The binder covered one flank of an HPA2-related acetyltransferase from Hahella: the exposed edge of the N-terminal strand, a neighbouring helix and the loop leading into that helix. All structures and binding effects described here came from computer models, with nothing measured.

Target sequence: MQTLTLRRAGAADAAALLPLIEQLGYSLTQAQLDHTLSILLHDSHAHFMVAASDDNIHGFIQSNLKRTLIAGGYVEIVSLVVDESVRGQGVGGMLIESVKEWAKQQGVYKIRLGSRIHREQAHQFYEGLGFTRIKTQHWFEITL

Starting 63-residue minibinder: DNDYGNYDLIVLAAYDDNGKLLVREKFKVPRDSDFTITATITKDTVKVVYEVDGERQERIYKR

The two are predicted to dock like this:
């Protein structure tokens, strides 16, 4: 028997989200995450859902509505994490279906994401859901 | 319960271990509400429970 609850992310979720964010390869303090979460929960262009059971978060998806001059409107999946202990149980698909519906409600019909070039399992997962590769790009950053 | 324009549309999709879709349900959810949509998958069934503000709806689907 499998039980999964789909809900919005909430202000109290920071501690439960940390282990999943570490699986993405990032190290954040709880204070940093509390701050970022307080901002995202008030952003009308953000969509942030969790899949949980018994107060444990097994996966989350964080997405943003983008409106750009050249590419137009689309939703960007910024982060999708499914806990390694529950992979293969449809959690990722559940989370992506919620984003598909949110995108339609926003009046946009494209969903985009970046995935590191060496993540073959993630690429297979997205391609199995109908995503296609459209580009590879470098990221540049300056700190002020 | 006439909250047109003040709701979000939320989809719950649940899958079996082979990636086959078992259920896909759409819910109107009051904007800014605390809600849960829970799928319980057994060998023979999928139970979907939607809860908000003490209101509960349940449907059971055969696999």
């Amino acid at each position: 028997m499998q039980t999964l609850t789909l809900r919005r992310a909430g202000a109290a979720d920071a501690a439960a989200l940390l282990p999943l964010i570490e699986q993405l390869g990032y190290s954040l303090t709880q204070a940093q995450l509390d701050h970022t979460l307080s901002i995202l929960l008030h952003d009308s262009h953000a969509h942030f859902m969790v899949a949980a059971s018994d107060d444990n978060i097994h996966g989350f998806i964080q997405s943003n509505l983008k409106r750009t001059l050249i590419a137009g409107g689309y939703v960007e999946i910024v982060s999708l994490v499914v806990d390694e202990s529950v992979r293969g149980q449809g959690v990722g698909g559940m989370l992506i279906e919620s984003v598909k519906e949110w995108a339609k409600q926003q009046g946009v019909y494209k969903i985009r994401l970046g995935s590191r070039i060496h993540r073959e399992q993630a690429h297979q997962f997205y391609e199995g859901l109908g995503f296609t590769r459209i580009k590879t790009q470098h990221w540049f950053e300056i700190t002020l | 319960d006439n909250d047109y324009g003040n709701y979000d549309l939320i989809v719950l999709a649940a899958y079996d271990d082979n990636g086959k879709l078992l259920v896909r349900e759409k819910f109107k959810v009051p904007r800014d509400s605390d809600f849960t949509i829970t799928a319980t998958i057994t060998k023979d069934t999928v139970k979907v429970v939607y809860e908000v503000d003490g209101e509960r709806q349940e449907r059971i689907y055969k696999r």

The binder's third strand paired with the target's edge strand, while its first two strands faced the helix. Each step made substitutions in the parent sequence, meaning the best design up to that point. Residues belong to the binder unless marked as the target's.

## Step 1: F35M

F35, on the third strand, rested against target R7, R8 and M49. Methionine came out far behind in the prediction, and no reliable binding arrangement emerged. A flexible chain probably could not replace the ring's broad, rigid surface.

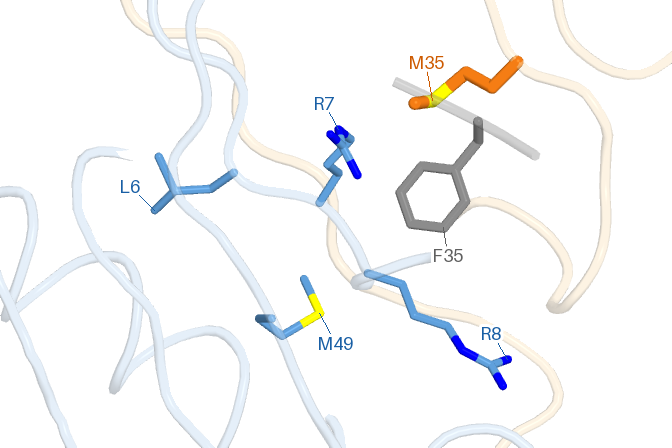
F35M near target L6, R7, R8 and M49, with the old side chain gray, the new one orange and target residues blue. Here and below, any dashes link polar atoms that lie close in one sampled model; the text counts only contacts that most of the models share.

## Step 2: Y15F

Y15, on the first strand, lay over target G90 and G93. Removing its hydroxyl was predicted to strengthen binding, and Y15F was kept. Phenylalanine covered the same glycines, while T38 gained packing against target T5. Glycines leave a flat patch that may suit a less polar ring.

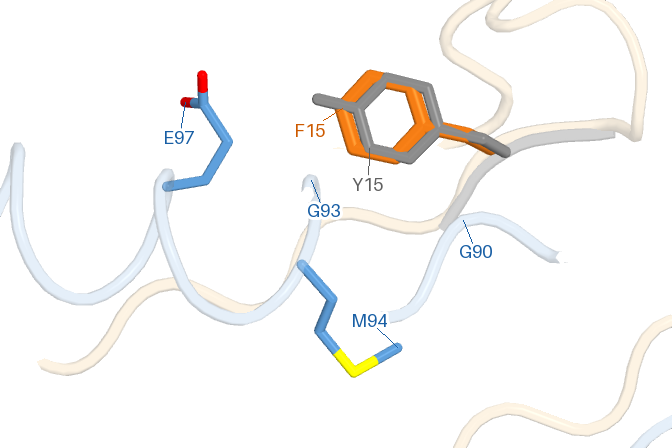
Y15F beside target G90, G93, M94 and E97.

## Step 3: D32E and S33G

Loop residues D32 and S33 only grazed target R8. With both replaced, predicted affinity fell. E32 had no lasting contact, G33 and P30 made backbone hydrogen bonds to target R8, and I10 reached target M49, but L12 lost target M94. That loss, or a floppier loop, may have outweighed the gains.

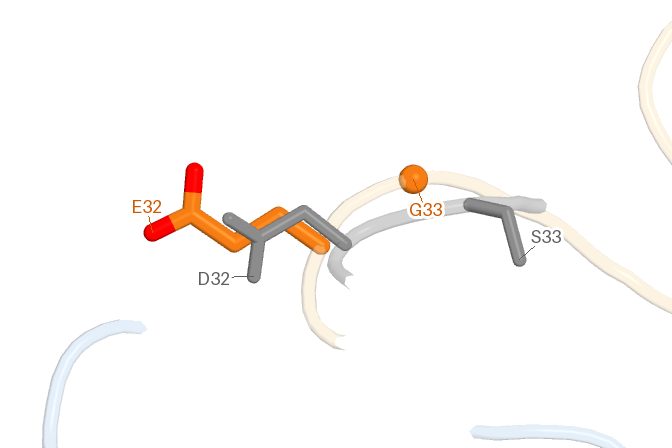
The S33G and D32E substitutions.

## Step 4: F15T

F15 covered target G90 and G93. Threonine made a far poorer predicted binder, which could not be placed on the target with confidence. Its short, branched side chain was probably unable to span the glycine patch.

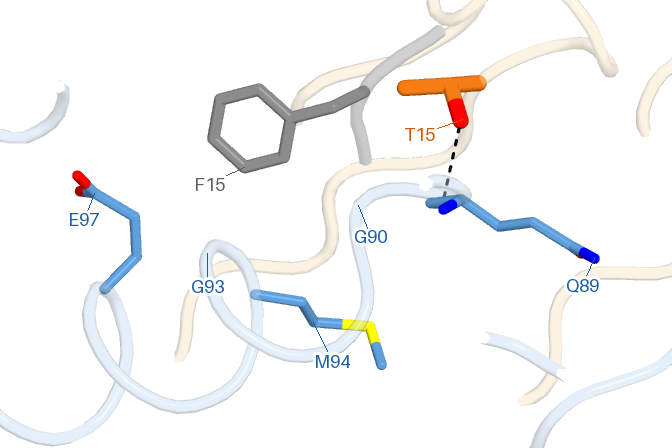
F15T with target Q89, G90, G93, M94 and E97.

## Step 5: V11I and A39H

First-strand V11 touched target E101, and third-strand A39 paired its backbone with target L4. Together the substitutions were predicted to be harmful. I11 added target E97, H39 added packing and a hydrogen bond to target L4, and Y4 reached target Q105. However, L12 lost target L6, so the extra bulk may have disturbed the fit.

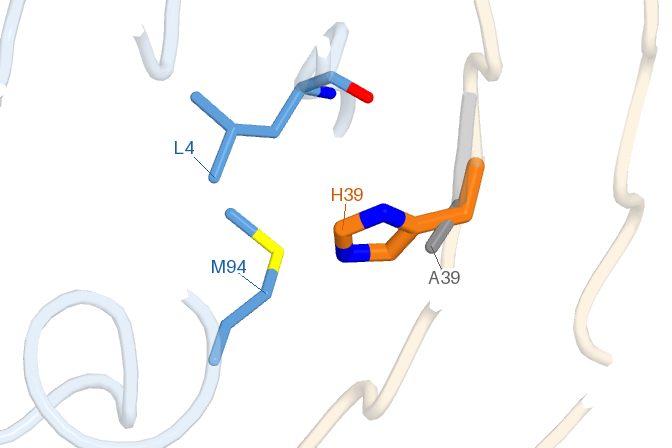
A39H beside target L4 and M94.

## Step 6: L9Y, K26R and D32G

First-strand L9 touched target E101 and Q105, second-strand K26 formed a salt bridge with target E101, and D32 brushed target R8. The trio came out ahead in the prediction and entered the parent sequence. Y9 kept the packing on target E101 and a backbone hydrogen bond to target Q105, R26 kept the bridge, and G32 stayed peripheral. Such similar contacts did not reveal which substitution helped.

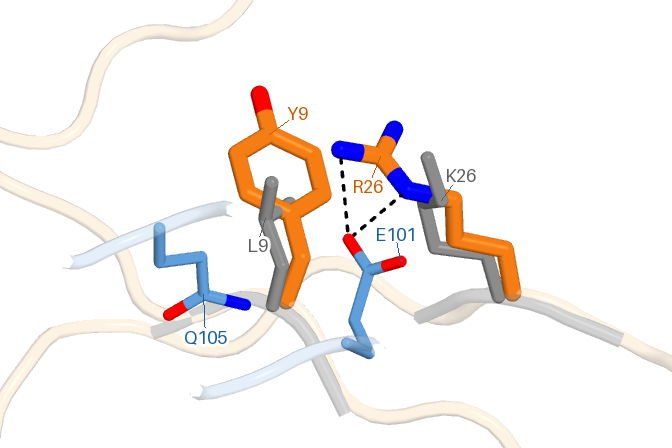
L9Y and K26R with target E101 and Q105.

## Step 7: Y9F and F15V

Y9 sat against target E101, and F15 against target G90 and G93. Predicted affinity fell sharply. F9 preserved the tyrosine's contacts, but V15 reached only target G90, and L12 lost target M94. Given step 4, losing the ring at 15 was the likelier cause, though Y9F was never tested alone.

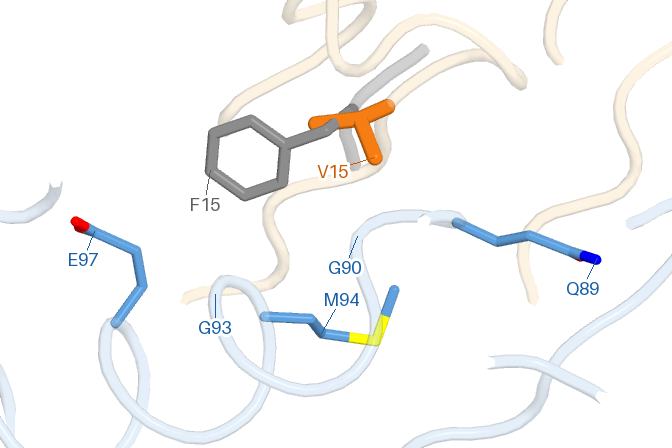
F15V near target Q89, G90, G93, M94 and E97.

## Step 8: R24K and I37V

Second-strand R24 bridged to target E97 while lying near the like-charged target K104, and third-strand I37 paired with target L6. The substitutions were predicted to be harmless but no improvement, so neither was kept. K24 held the bridge without the close like charge, and V37 held the backbone pairing, which probably explains the tie.

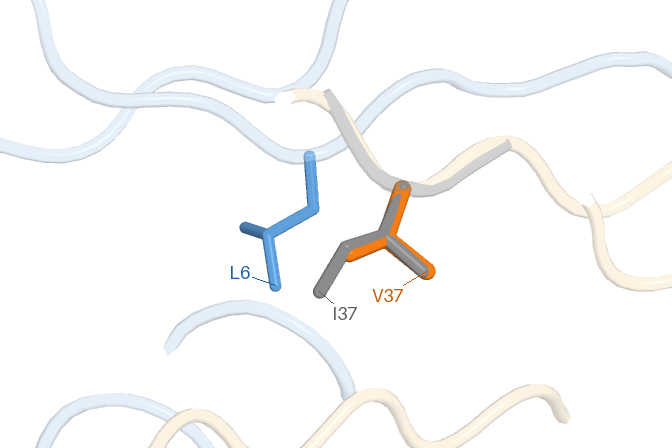
I37V beside target L6.

## Step 9: A14Q and T40V

First-strand A14 skimmed target M94, while third-strand T40 touched target M1 and hydrogen-bonded to target T3. This variant was a poorer predicted binder. Q14 gained packing on target M94 and a hydrogen bond to the backbone of target Q89. V40, lacking a hydroxyl, lost the bond to target T3, which may have cost more than the glutamine supplied.

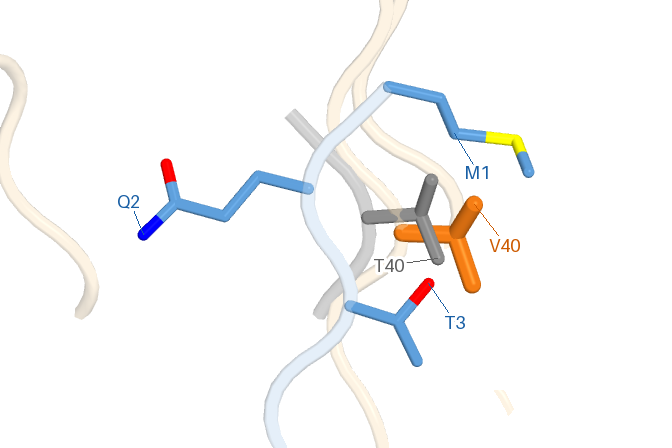
T40V with target M1, Q2 and T3.

## Step 10: Y9N and T36Y

Y9 contacted target E101 and Q105, and third-strand T36 lay against target T5 and R7. The pair was predicted to weaken binding greatly. The binder shifted position, leaving N9 with glancing contacts and Y36 with no stable partner. Tyrosine may have been too bulky beside the paired strand, but either substitution could have caused the shift.

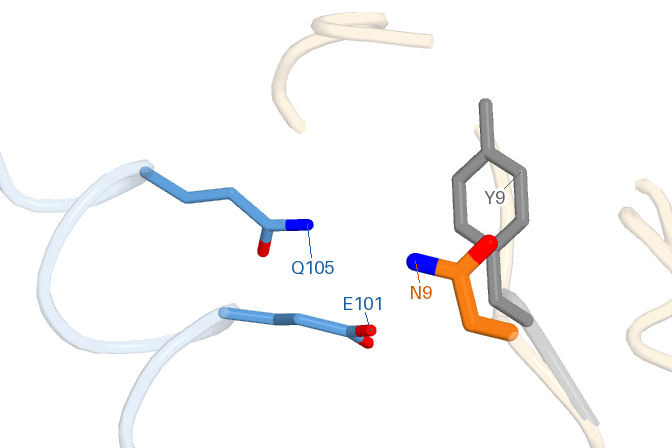
Y9N near target E101 and Q105, with the old binder laid onto the new pose.

## Step 11: Y9L

This step returned Y9, which leaned on target E101, to the original leucine. It came out behind in the prediction, indicating that tyrosine had contributed in step 6. L9 touched target E101 and Q105, and R24 gained a bridge to target E101, so the contacts did not explain the drop. These polar surroundings may simply disfavor leucine.

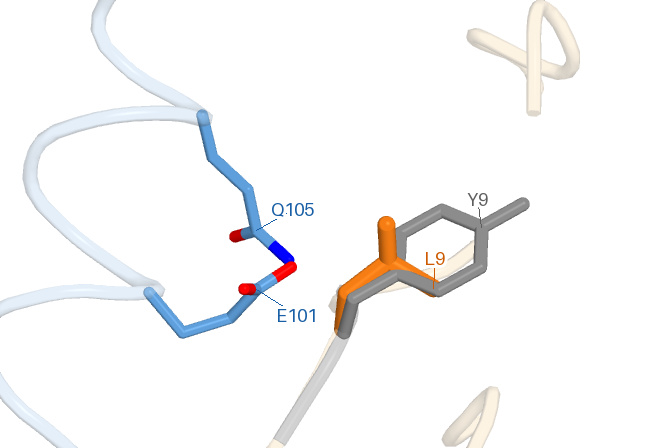
Y9L beside target E101 and Q105.

## Step 12: V11I, T38E and I41Y

V11 touched target E101; on the third strand, T38 hydrogen-bonded to target T5 and I41 paired with target Q2. Predicted affinity fell steeply. The binder sat differently, with I11 now pairing with target L6, Y41 contacting target M1, Q2 and T3, and E38 disengaged. The combination probably upset the original strand pairing.

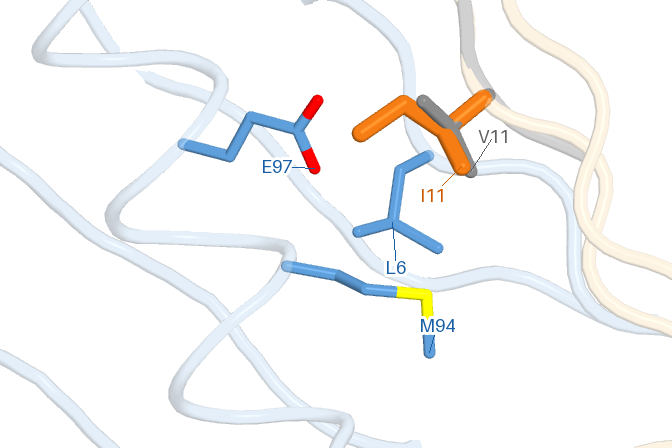
V11I near target L6, M94 and E97, with the old binder overlaid on the new pose.

## Step 13: F35L and T36R

F35 rested on target R8 and M49, and T36 on target T5 and R7. The result was a much poorer predicted binder. L35 made only faint contact, R36 kept the threonine's partners but put positive charge beside target R7, and T38 lost its packing on target T5. Both the missing ring and charge repulsion plausibly contributed.

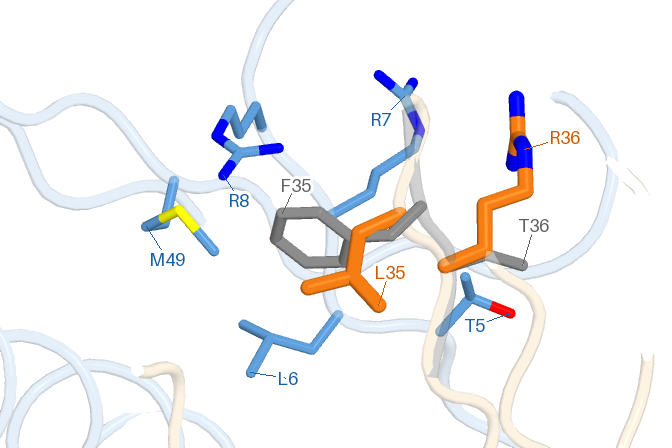
T36R and F35L with target T5, L6, R7, R8 and M49.

## Step 14: R26V

R26 lay along target E101 and formed a salt bridge with it. Valine was predicted to be very harmful. Short and uncharged, it scarcely reached the glutamate, suggesting that this position needed length and positive charge.

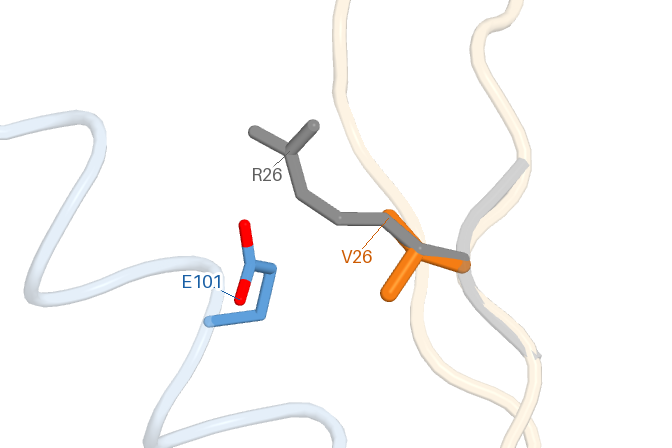
R26V beside target E101.

## Step 15: Y9S

Y9 pressed against target E101 and made a backbone hydrogen bond to target Q105. Serine left predicted affinity about level, and the parent sequence retained tyrosine. S9 kept both contacts and added a hydrogen bond to target E101, perhaps compensating for the lost ring. R24 also no longer sat close to target K104.

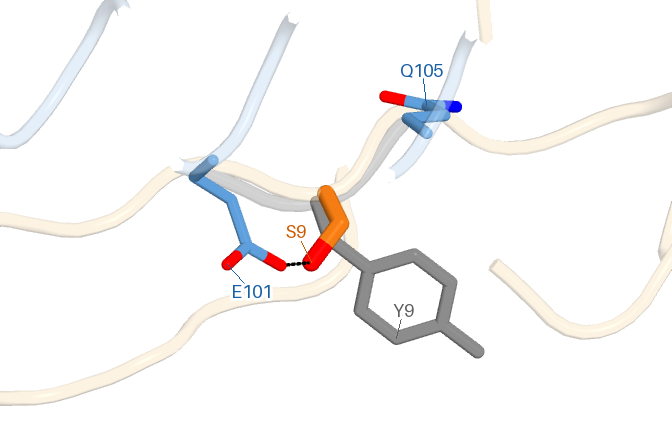
Y9S with target E101 and Q105.

## Step 16: G5E and D34E

Neither G5 nor D34, both in loops, touched the target consistently. The double substitution gave a better predicted binder and was carried forward. Neither glutamate made a lasting contact either, leaving the gain unexplained; altered loop shape or overall charge might have contributed.

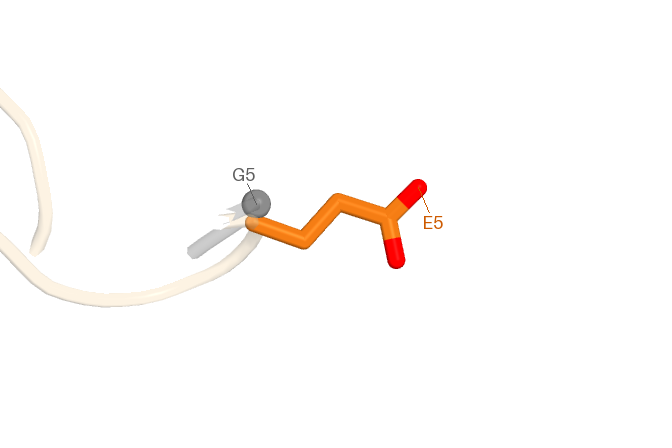
The G5E substitution.

## Step 17: Y4H and D8S

Loop residue Y4 touched target Q105, while first-strand D8 bridged to target R8 and hydrogen-bonded to target Q105. Replacing both was predicted to weaken binding. H4 disengaged, S8 hardly reached either partner, and Y7 lost its backbone bond to target Q105. New packing of Y9 on that glutamine apparently could not replace this network.

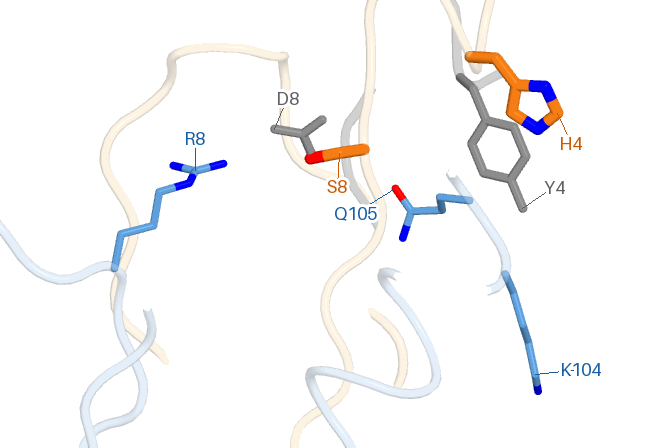
D8S and Y4H near target R8, K104 and Q105.

## What the predictions favor

The best design came from step 16. It carried G5E, L9Y, Y15F, K26R, D32G and D34E, and finished far ahead of the start in the prediction, with a confidently modelled interface.

Final sequence: DNDYENYDYIVLAAFDDNGKLLVRERFKVPRGSEFTITATITKDTVKVVYEVDGERQERIYKR

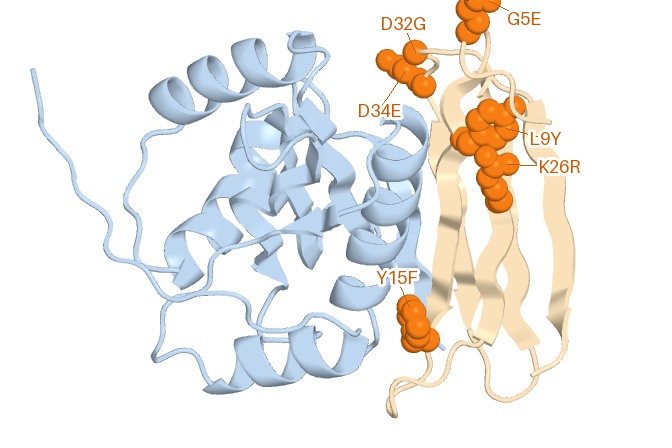
The final complex, with the target pale blue, the binder pale orange and side chains that differ from the start as orange spheres.

Along the target's edge strand, the predictions favored backbone pairing from binder positions 37, 39 and 41 to target L6, L4 and Q2, with threonines at 36, 38 and 40. They also favored two phenylalanines: F35 against target R8 and M49, and F15 over target G90 and G93.

Along the helix, the preferred designs offered long, positive side chains at 24 and 26 to target E97 and E101, and an aspartate at 8 linking target R8 and Q105. At position 9, tyrosine beat leucine in the prediction, and serine did about as well as tyrosine.

The clearest things to avoid were losing either phenylalanine ring or the salt bridge at 26. Bulky or charged replacements along the pairing strand also looked unfavorable, although they were only tested alongside other substitutions.